Side-chain swaps in a nanobody against a Sordariales peptidoglycan binding-like domain

The target was a peptidoglycan binding-like domain-containing protein from Sordariales: MHLSTLILAPLLILAAAAQPDCTRADHYKPGSTAIYMPFRGNSIECELGIDNNNNGVKALQEQINLCYGRYLDAKLSVDGDFGPKTRTAVRVVQGRVGAQVDGRYGPETRGLMNWGVYFNGNPSDVVCKTLAKWRSS

The starting nanobody, numbered sequentially along its chain, was: QVQLQESGGGLVQAGGSLRLSCAASAAIFSTNTMGWYRQAPGKERAAAAAATPAGVTGAADSVKGRFTISRDNAKNTVYLQMNSLKPEDTAVYYCAAIPGFRRDPEYWGQGTQVTVSS

Folding the sequences together gives this model.
């Protein structure tokens, strides 16, 4: 008589710590290339969601249009208002990159999504890369 | 139907200034990078300057410090301020809307002639 006890240890899902809201936009680590991203103060470690209204939201909307616009029913207005259309677009991005599909821009989505990389600050000469691939090139 | 309309071209002496304007429909303007391109006689059309909806701007090395692009989102209009003009700047200048990465411009204006005399 074999008594097998399968103890399934709970999977500890480490949720990313909540970050403060982004409030502005800037070029992240500018050099011969740069990315225009949401910021809080001097940090990219910030989040955006429903009811945020600022230039960080403008940067996010623009970057989604740039790298994911072909996957949207319509491009986002770059108005700085994180409303239902922006939430839906973030969910589309999250689904495509394998992030949690919660409609919030946070650390996981930032790390997995592609960003428009501008050569010499020239917005007509851009490629789309993740932050990791951009830093390793 | 005209979706992008340039104005402000003309004849100017070397060292002079000129301001180009490009009016666009709200639908095109609000979602696209707007750019100025130019084509000199016997040359290929080349990018001169661009501005994104979020306000990222840039210019080609050949015109940096002399040409400045700006956007007026309330008027759906992009401007090219051209200072310290040289005979080499003689070209047809085109307004264009650029829809995304690795995409050629999707919409073009008719072009405006800029002629810089010595």
């Amino acid at each position: 008589m074999h008594l097998s006890t399968l103890i399934l240890a709970p999977l500890l899902i480490l949720a990313a710590a909540a970050q403060p809201d982004c409030t502005r936009a800037d070029h992240y680590k500018p050099g011969s290339t740069a990315i225009y991203m949401p910021f809080r103060g001097n940090s990219i470690e910030c989040e955006l969601g429903i009811d945020n209204n600022n230039n960080g939201v403008k940067a996010l909307q623009e970057q989604i249009n740039l790298c994911y616009g072909r996957y949207l029913d319509a491009k986002l207005s770059v108005d700085g208002d994180f409303g239902p259309k922006t939430r839906t677009a973030v969910r589309v991005v999250q689904g495509r990159v394998g992030a949690q599909v919660d409609g919030r821009y946070g650390p996981e989505t930032r790390g997995l999504m592609n960003w428009g990389v501008y050569f010499n600050g020239n917005p007509s000469d851009v490629v789309c890369k993740t932050l990791a691939k951009w830093r390793s090139s | 139907q005209v979706q992008l309309q340039e104005s402000g071209g003309g004849l100017v002496q070397a060292g002079g200034s000129l301001r180009l304007s490009c009016a666009a429909s709200a639908a095109i303007f609000s979602t696209n990078t707007m750019g100025w391109y130019r084509q000199a006689p016997g040359k290929e059309r080349a990018a001169a300057a661009a501005a994104t909806p979020a306000g990222v701007t840039g210019a080609a090395d050949s015109v940096k410090g002399r040409f400045t692009i700006s956007r007026d989102n309330a008027k759906n209009t992009v401007y090219l301020q051209m200072n310290s003009l040289k005979p080499e700047d003689t070209a047809v200048y085109y307004c264009a809307a650029i829809p995304g990465f690795r995409r050629d411009p999707e919409y073009w204006g008719q072009g405006t002639q800029v002629t810089v005399s010595s």

All structures and effects described here came from comparing computed models of the complex, and none was measured.

The first design made the swap T52Y in the nanobody's CDR2, where threonine hydrogen-bonded to the target's helical E62 and packed against both E62 and P123. The result was a large predicted loss, and the starting nanobody remained the reference for comparison. The model could not place the variant reliably, perhaps because a tyrosine ring was too big for the space between those two target residues.

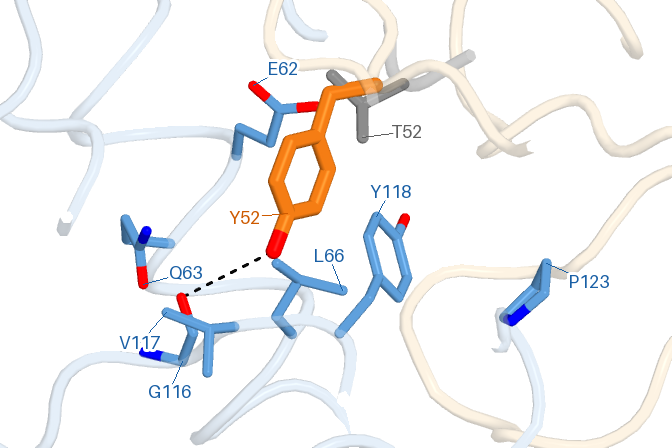
T52Y is shown near target E62, L66, Y118 and P123, with the old side chain gray, the new one orange and the target's residues blue. Here and below, any dashes link polar atoms that lie close in one sampled model; the text follows the consensus of the predictions, so the two can differ.

The next design paired G58V in CDR2 with F101R in CDR3. The glycine had only grazed target G121 and P123, while the phenylalanine rested on L66. The modelled interface deteriorated, and neither swap was kept. Yet V58 packed against target Y118, G121, N122 and P123, R101 reached L66, V126 and C128, and binder T31 and R102 gained backbone hydrogen bonds. These added contacts did not explain the loss, nor could it be assigned to either swap alone.

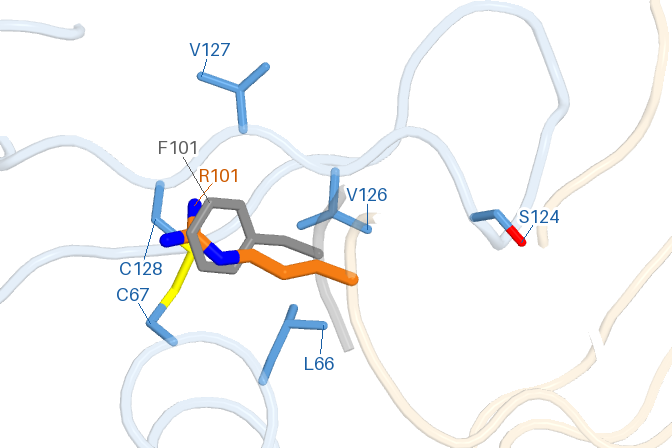
F101R is shown with target L66, V126 and C128.

A51Y replaced a CDR2 alanine that made only faint contact with target P123. This design was expected to be a weaker binder and was set aside. The tyrosine came no closer to packing on P123, and binder F101 lost its contact with target L66, so the extra bulk may have disturbed the fit without adding anything.

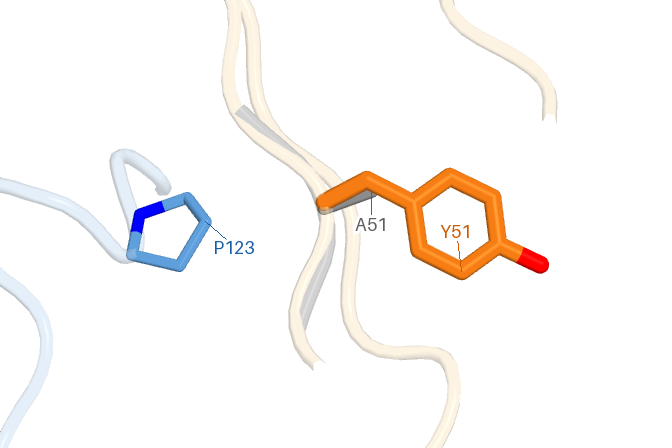
A51Y is shown beside target P123.

A50G removed the methyl group from a CDR2 residue that packed against target P123. It brought a large predicted gain and became the reference. G50 formed a backbone hydrogen bond with target N122. The binder's framework Y37 now lay against target S124 and hydrogen-bonded to its backbone, and binder T31 gained a backbone hydrogen bond with target N65, although F101 left L66. Losing the side chain probably let the target's N122 to S124 loop settle closer to the nanobody.

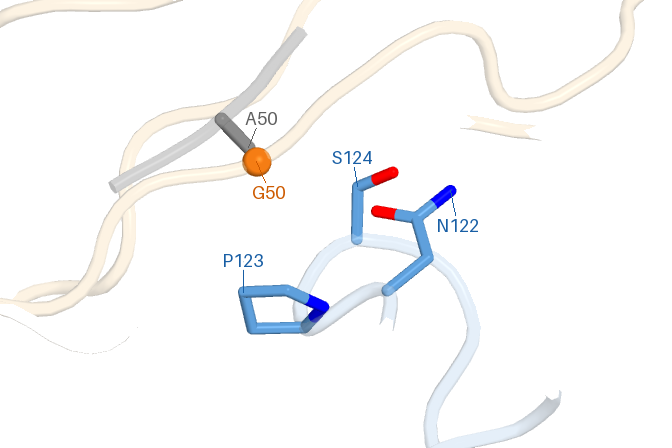
A50G is shown with target N122, P123 and S124.

G50N put a polar amide at the same position, where glycine had its backbone bond to target N122. The variant was far less likely to bind, by the model, and glycine stayed. No dependable binding arrangement emerged, which suggested that room for the loop mattered more than another hydrogen-bonding group.

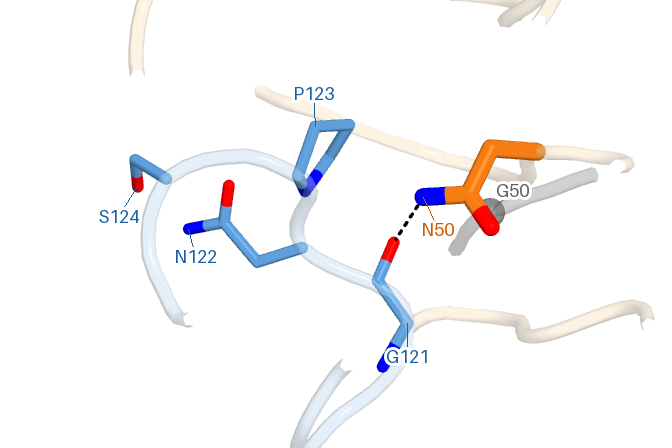
G50N is shown against the target loop from G121 to S124.

Another design combined P99I and F101R in CDR3. In the reference, the proline lightly brushed target N65, L66, C67 and K75, and the phenylalanine packed against C67, R70 and C128. The pair was predicted to stabilize the complex and was carried forward with A50G. I99 only skimmed target L66 and V126, R101 just reached V126, and binder V56 gained packing on target H27. Such sparse contacts did not account for the gain. Removing proline might have relaxed CDR3, but neither swap was tested alone.

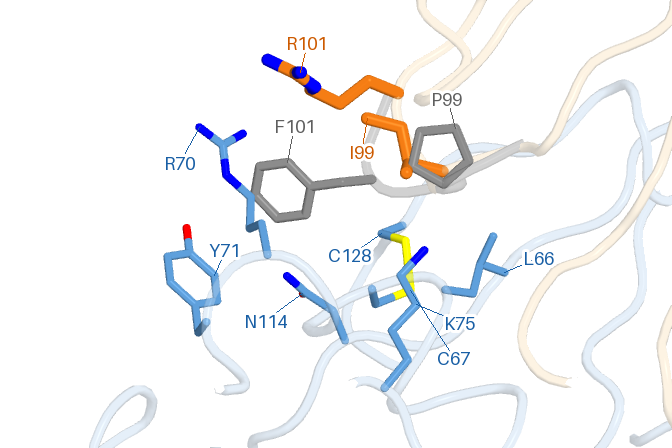
P99I and F101R are shown with target L66, C67, R70, K75 and C128.

G35Y introduced a large ring in CDR1, where glycine sat at the edge of contact with target S124. The modelled interface deteriorated sharply, so the reference stood. The tyrosine did pack on S124, but the nanobody shifted. Binder A54 gained contacts with target Y36 and K58, while binder T31 and Y37 lost their hydrogen bonds and T33 came away from target P123. The ring seemed to act as a wedge against the loop.

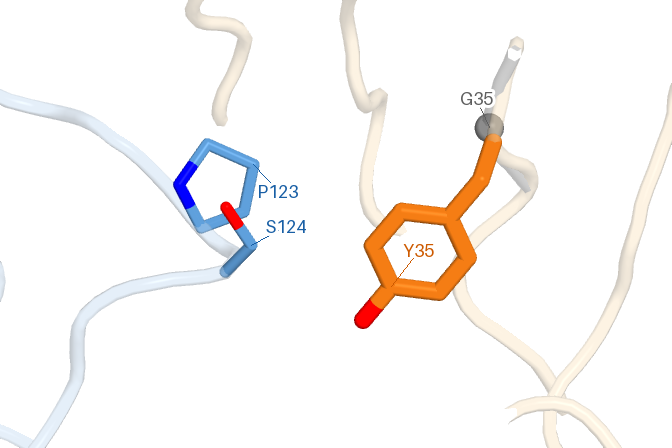
G35Y is shown near target P123 and S124, with the earlier binder overlaid on the variant's pose.

G50Q tried a longer amide in place of the glycine bonded to target N122. This was predicted to destabilize the complex greatly and was dropped. Glutamine made only glancing contact with target N122, P123 and S124, and the nanobody moved. Binder A54 picked up target Y36, but the same T31, T33 and Y37 contacts were lost as with G35Y, again pointing to crowding.

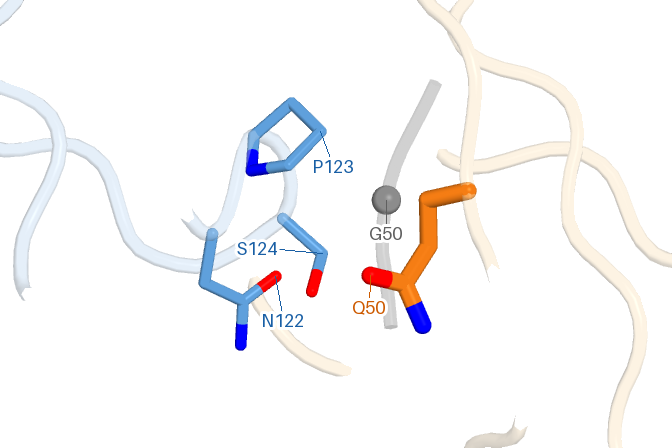
G50Q is shown with target N122, P123 and S124.

P53H changed a CDR2 proline that nestled against target E62 and V78. The design was expected to be a much weaker binder, and proline was retained. Its position on the target was too uncertain to read contacts from. Histidine may have been too large and polar for the spot, or CDR2 may have depended on proline's rigidity.

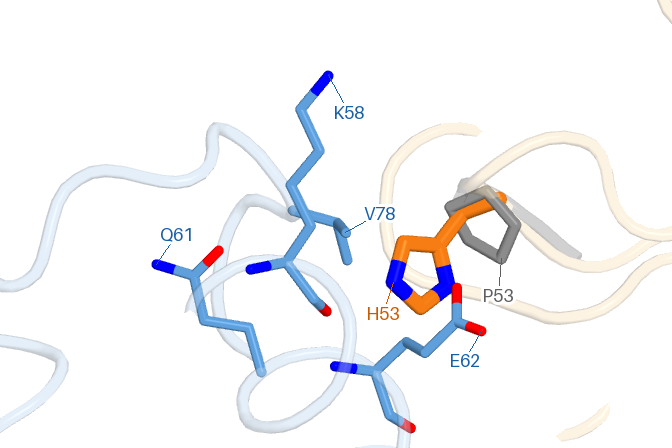
P53H is shown near target K58, E62 and V78, with the variant overlaid on the earlier design's pose.

G50D and V56L were made together in CDR2. G50 held the backbone bond to target N122, and V56 packed among target H27, Y36, Y118 and P123. A large predicted loss followed, leaving the reference unchanged. The model found no convincing placement. Aspartate would fit the pattern of crowding at position 50, but the effect of leucine could not be separated from it.

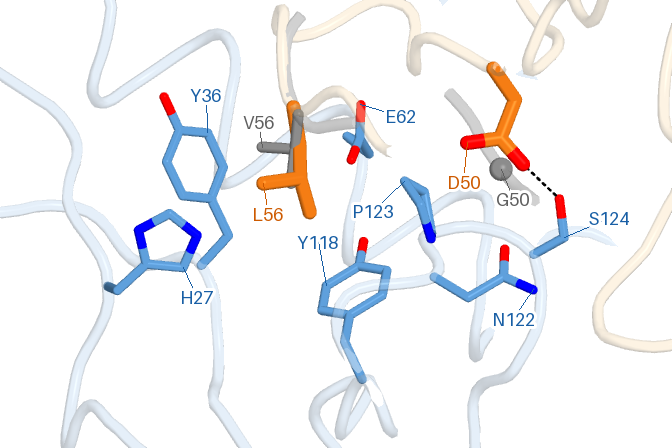
G50D and V56L are shown with target H27, Y36, Y118, N122 and P123.

T52R offered a positive charge in place of the threonine that hydrogen-bonded to target E62 and lay against P123. By the model, this design was much less likely to bind, and it was discarded. It gave no trustworthy complex. Arginine can pair with glutamate, but here its length probably outweighed any attraction.

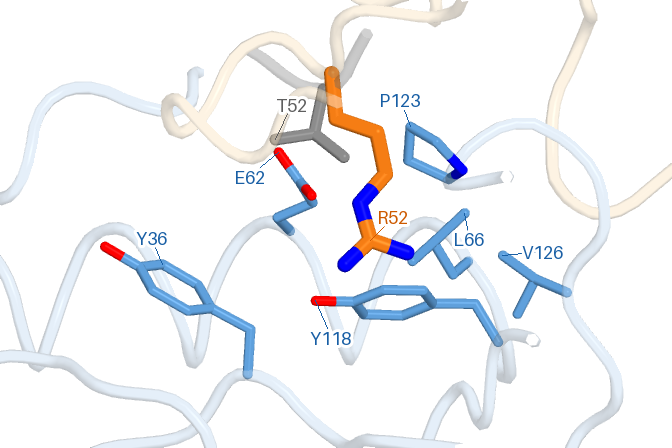
T52R is shown with target Y36, E62, Y118 and P123.

I99A shortened the CDR3 isoleucine that skimmed target L66 and V126. The modelled interface improved, and this design became the reference. Alanine kept the same light contacts, so they offered no explanation. Possibly a small residue other than proline let CDR3 sit more comfortably.

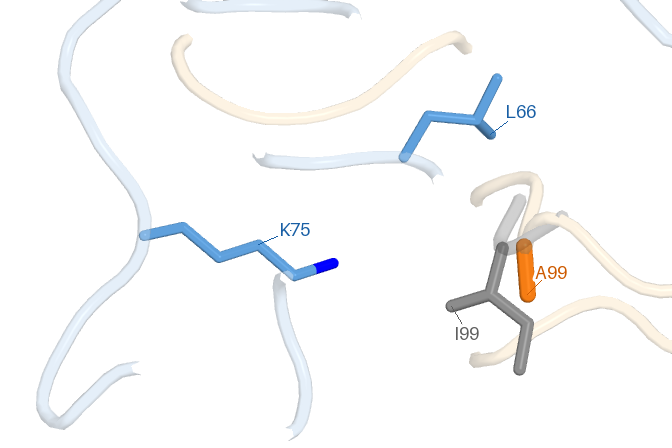
I99A is shown near target L66 and K75.

T52K placed a slimmer positive side chain at the threonine's site between target E62 and P123. It was predicted to destabilize the complex severely, so threonine stayed. As with tyrosine and arginine, the model could not settle on a binding mode. All three were considerably longer than threonine, making size the likeliest shared problem.

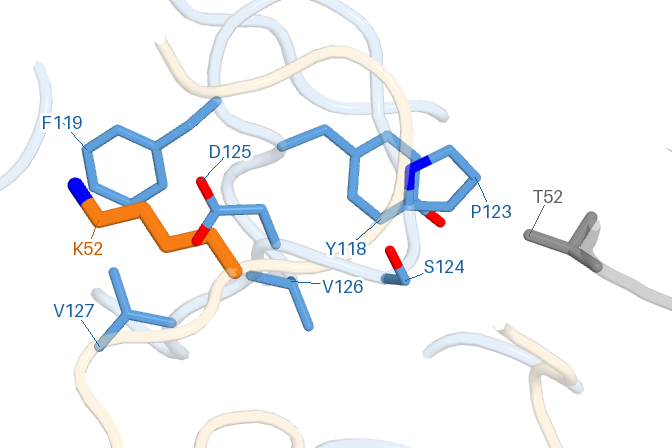
T52K is shown near target Y118, P123 and V126, with the variant overlaid on the earlier design's pose.

A59S added a hydroxyl to a CDR2 alanine at the fringe of target N120 and N122. Predicted binding was essentially unchanged, and the swap was not adopted. Serine made the same faint contacts, apparently finding no partner for its hydroxyl.

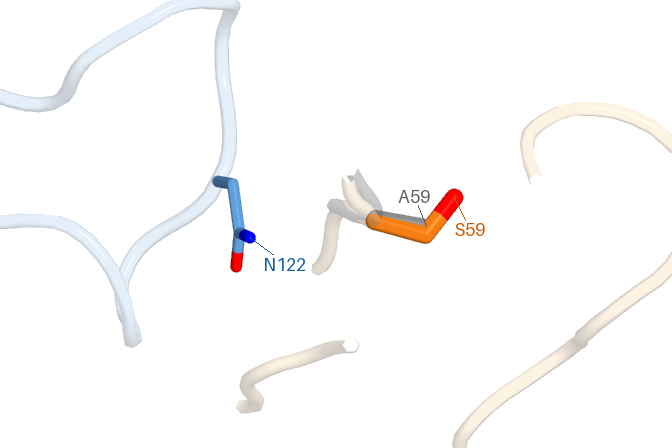
A59S is shown beside target N122.

I98F enlarged a CDR3 isoleucine that packed against target S124. The outcome was a large predicted loss, and the reference was kept. Phenylalanine touched target L66 and V126 as well as S124, but the backbone-to-backbone hydrogen bond between binder G100 and target C128 disappeared. The ring likely pushed CDR3 away from that target strand.

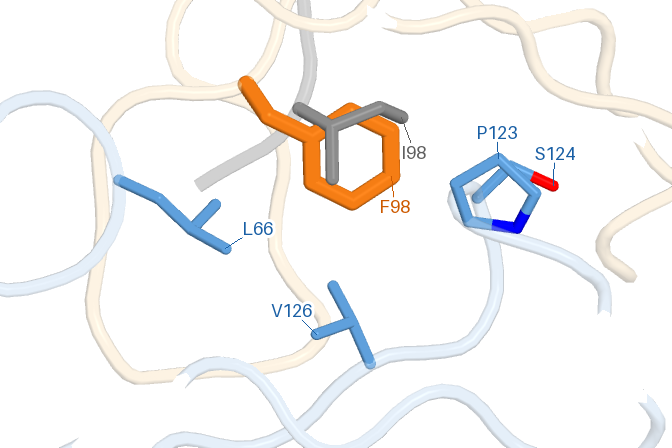
I98F is shown with target L66, P123, S124 and V126.

The best design overall carried A50G, P99A and F101R relative to the start. It had a confidently modelled interface and was expected to be a much stronger binder: QVQLQESGGGLVQAGGSLRLSCAASAAIFSTNTMGWYRQAPGKERAAAAGATPAGVTGAADSVKGRFTISRDNAKNTVYLQMNSLKPEDTAVYYCAAIAGRRRDPEYWGQGTQVTVSS

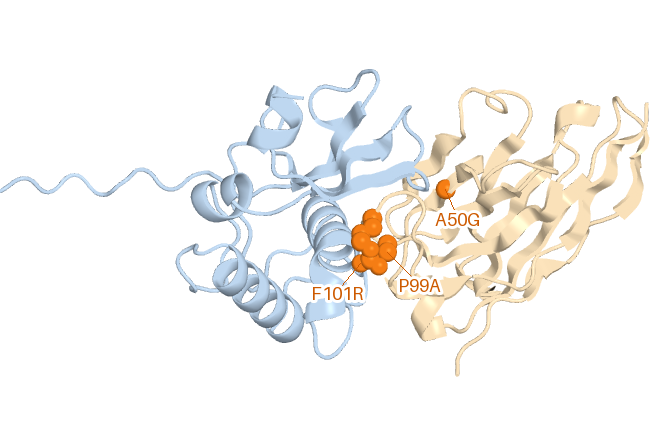
The whole final complex is shown with the target pale blue, the binder pale orange and the side chains that differ from the start as orange spheres.

For this target, the predictions favor a binder that leaves room for the N122 to S124 loop. That means glycine at binder position 50, no bulky ring at 35, and Y37 to hydrogen-bond to the loop's backbone. At target E62, they favor the short, hydrogen-bonding T52 with compact P53 beside it. Binder V56 supplies hydrophobic packing on target H27, Y36 and Y118.

In CDR3, the predictions favor isoleucine over phenylalanine at 98 and alanine over isoleucine at 99, with the backbones of G100 and R102 bonded to target C128 and V126. The best model also has salt bridges from binder R102 to target D125 and from binder E106 to target K75, though these were never varied. Binder R101 is less certain, since it was never tested alone and lies near the like-charged target R70. The main things to avoid are long side chains at 50 and 52, and added bulk that gains local packing at the cost of backbone hydrogen bonds.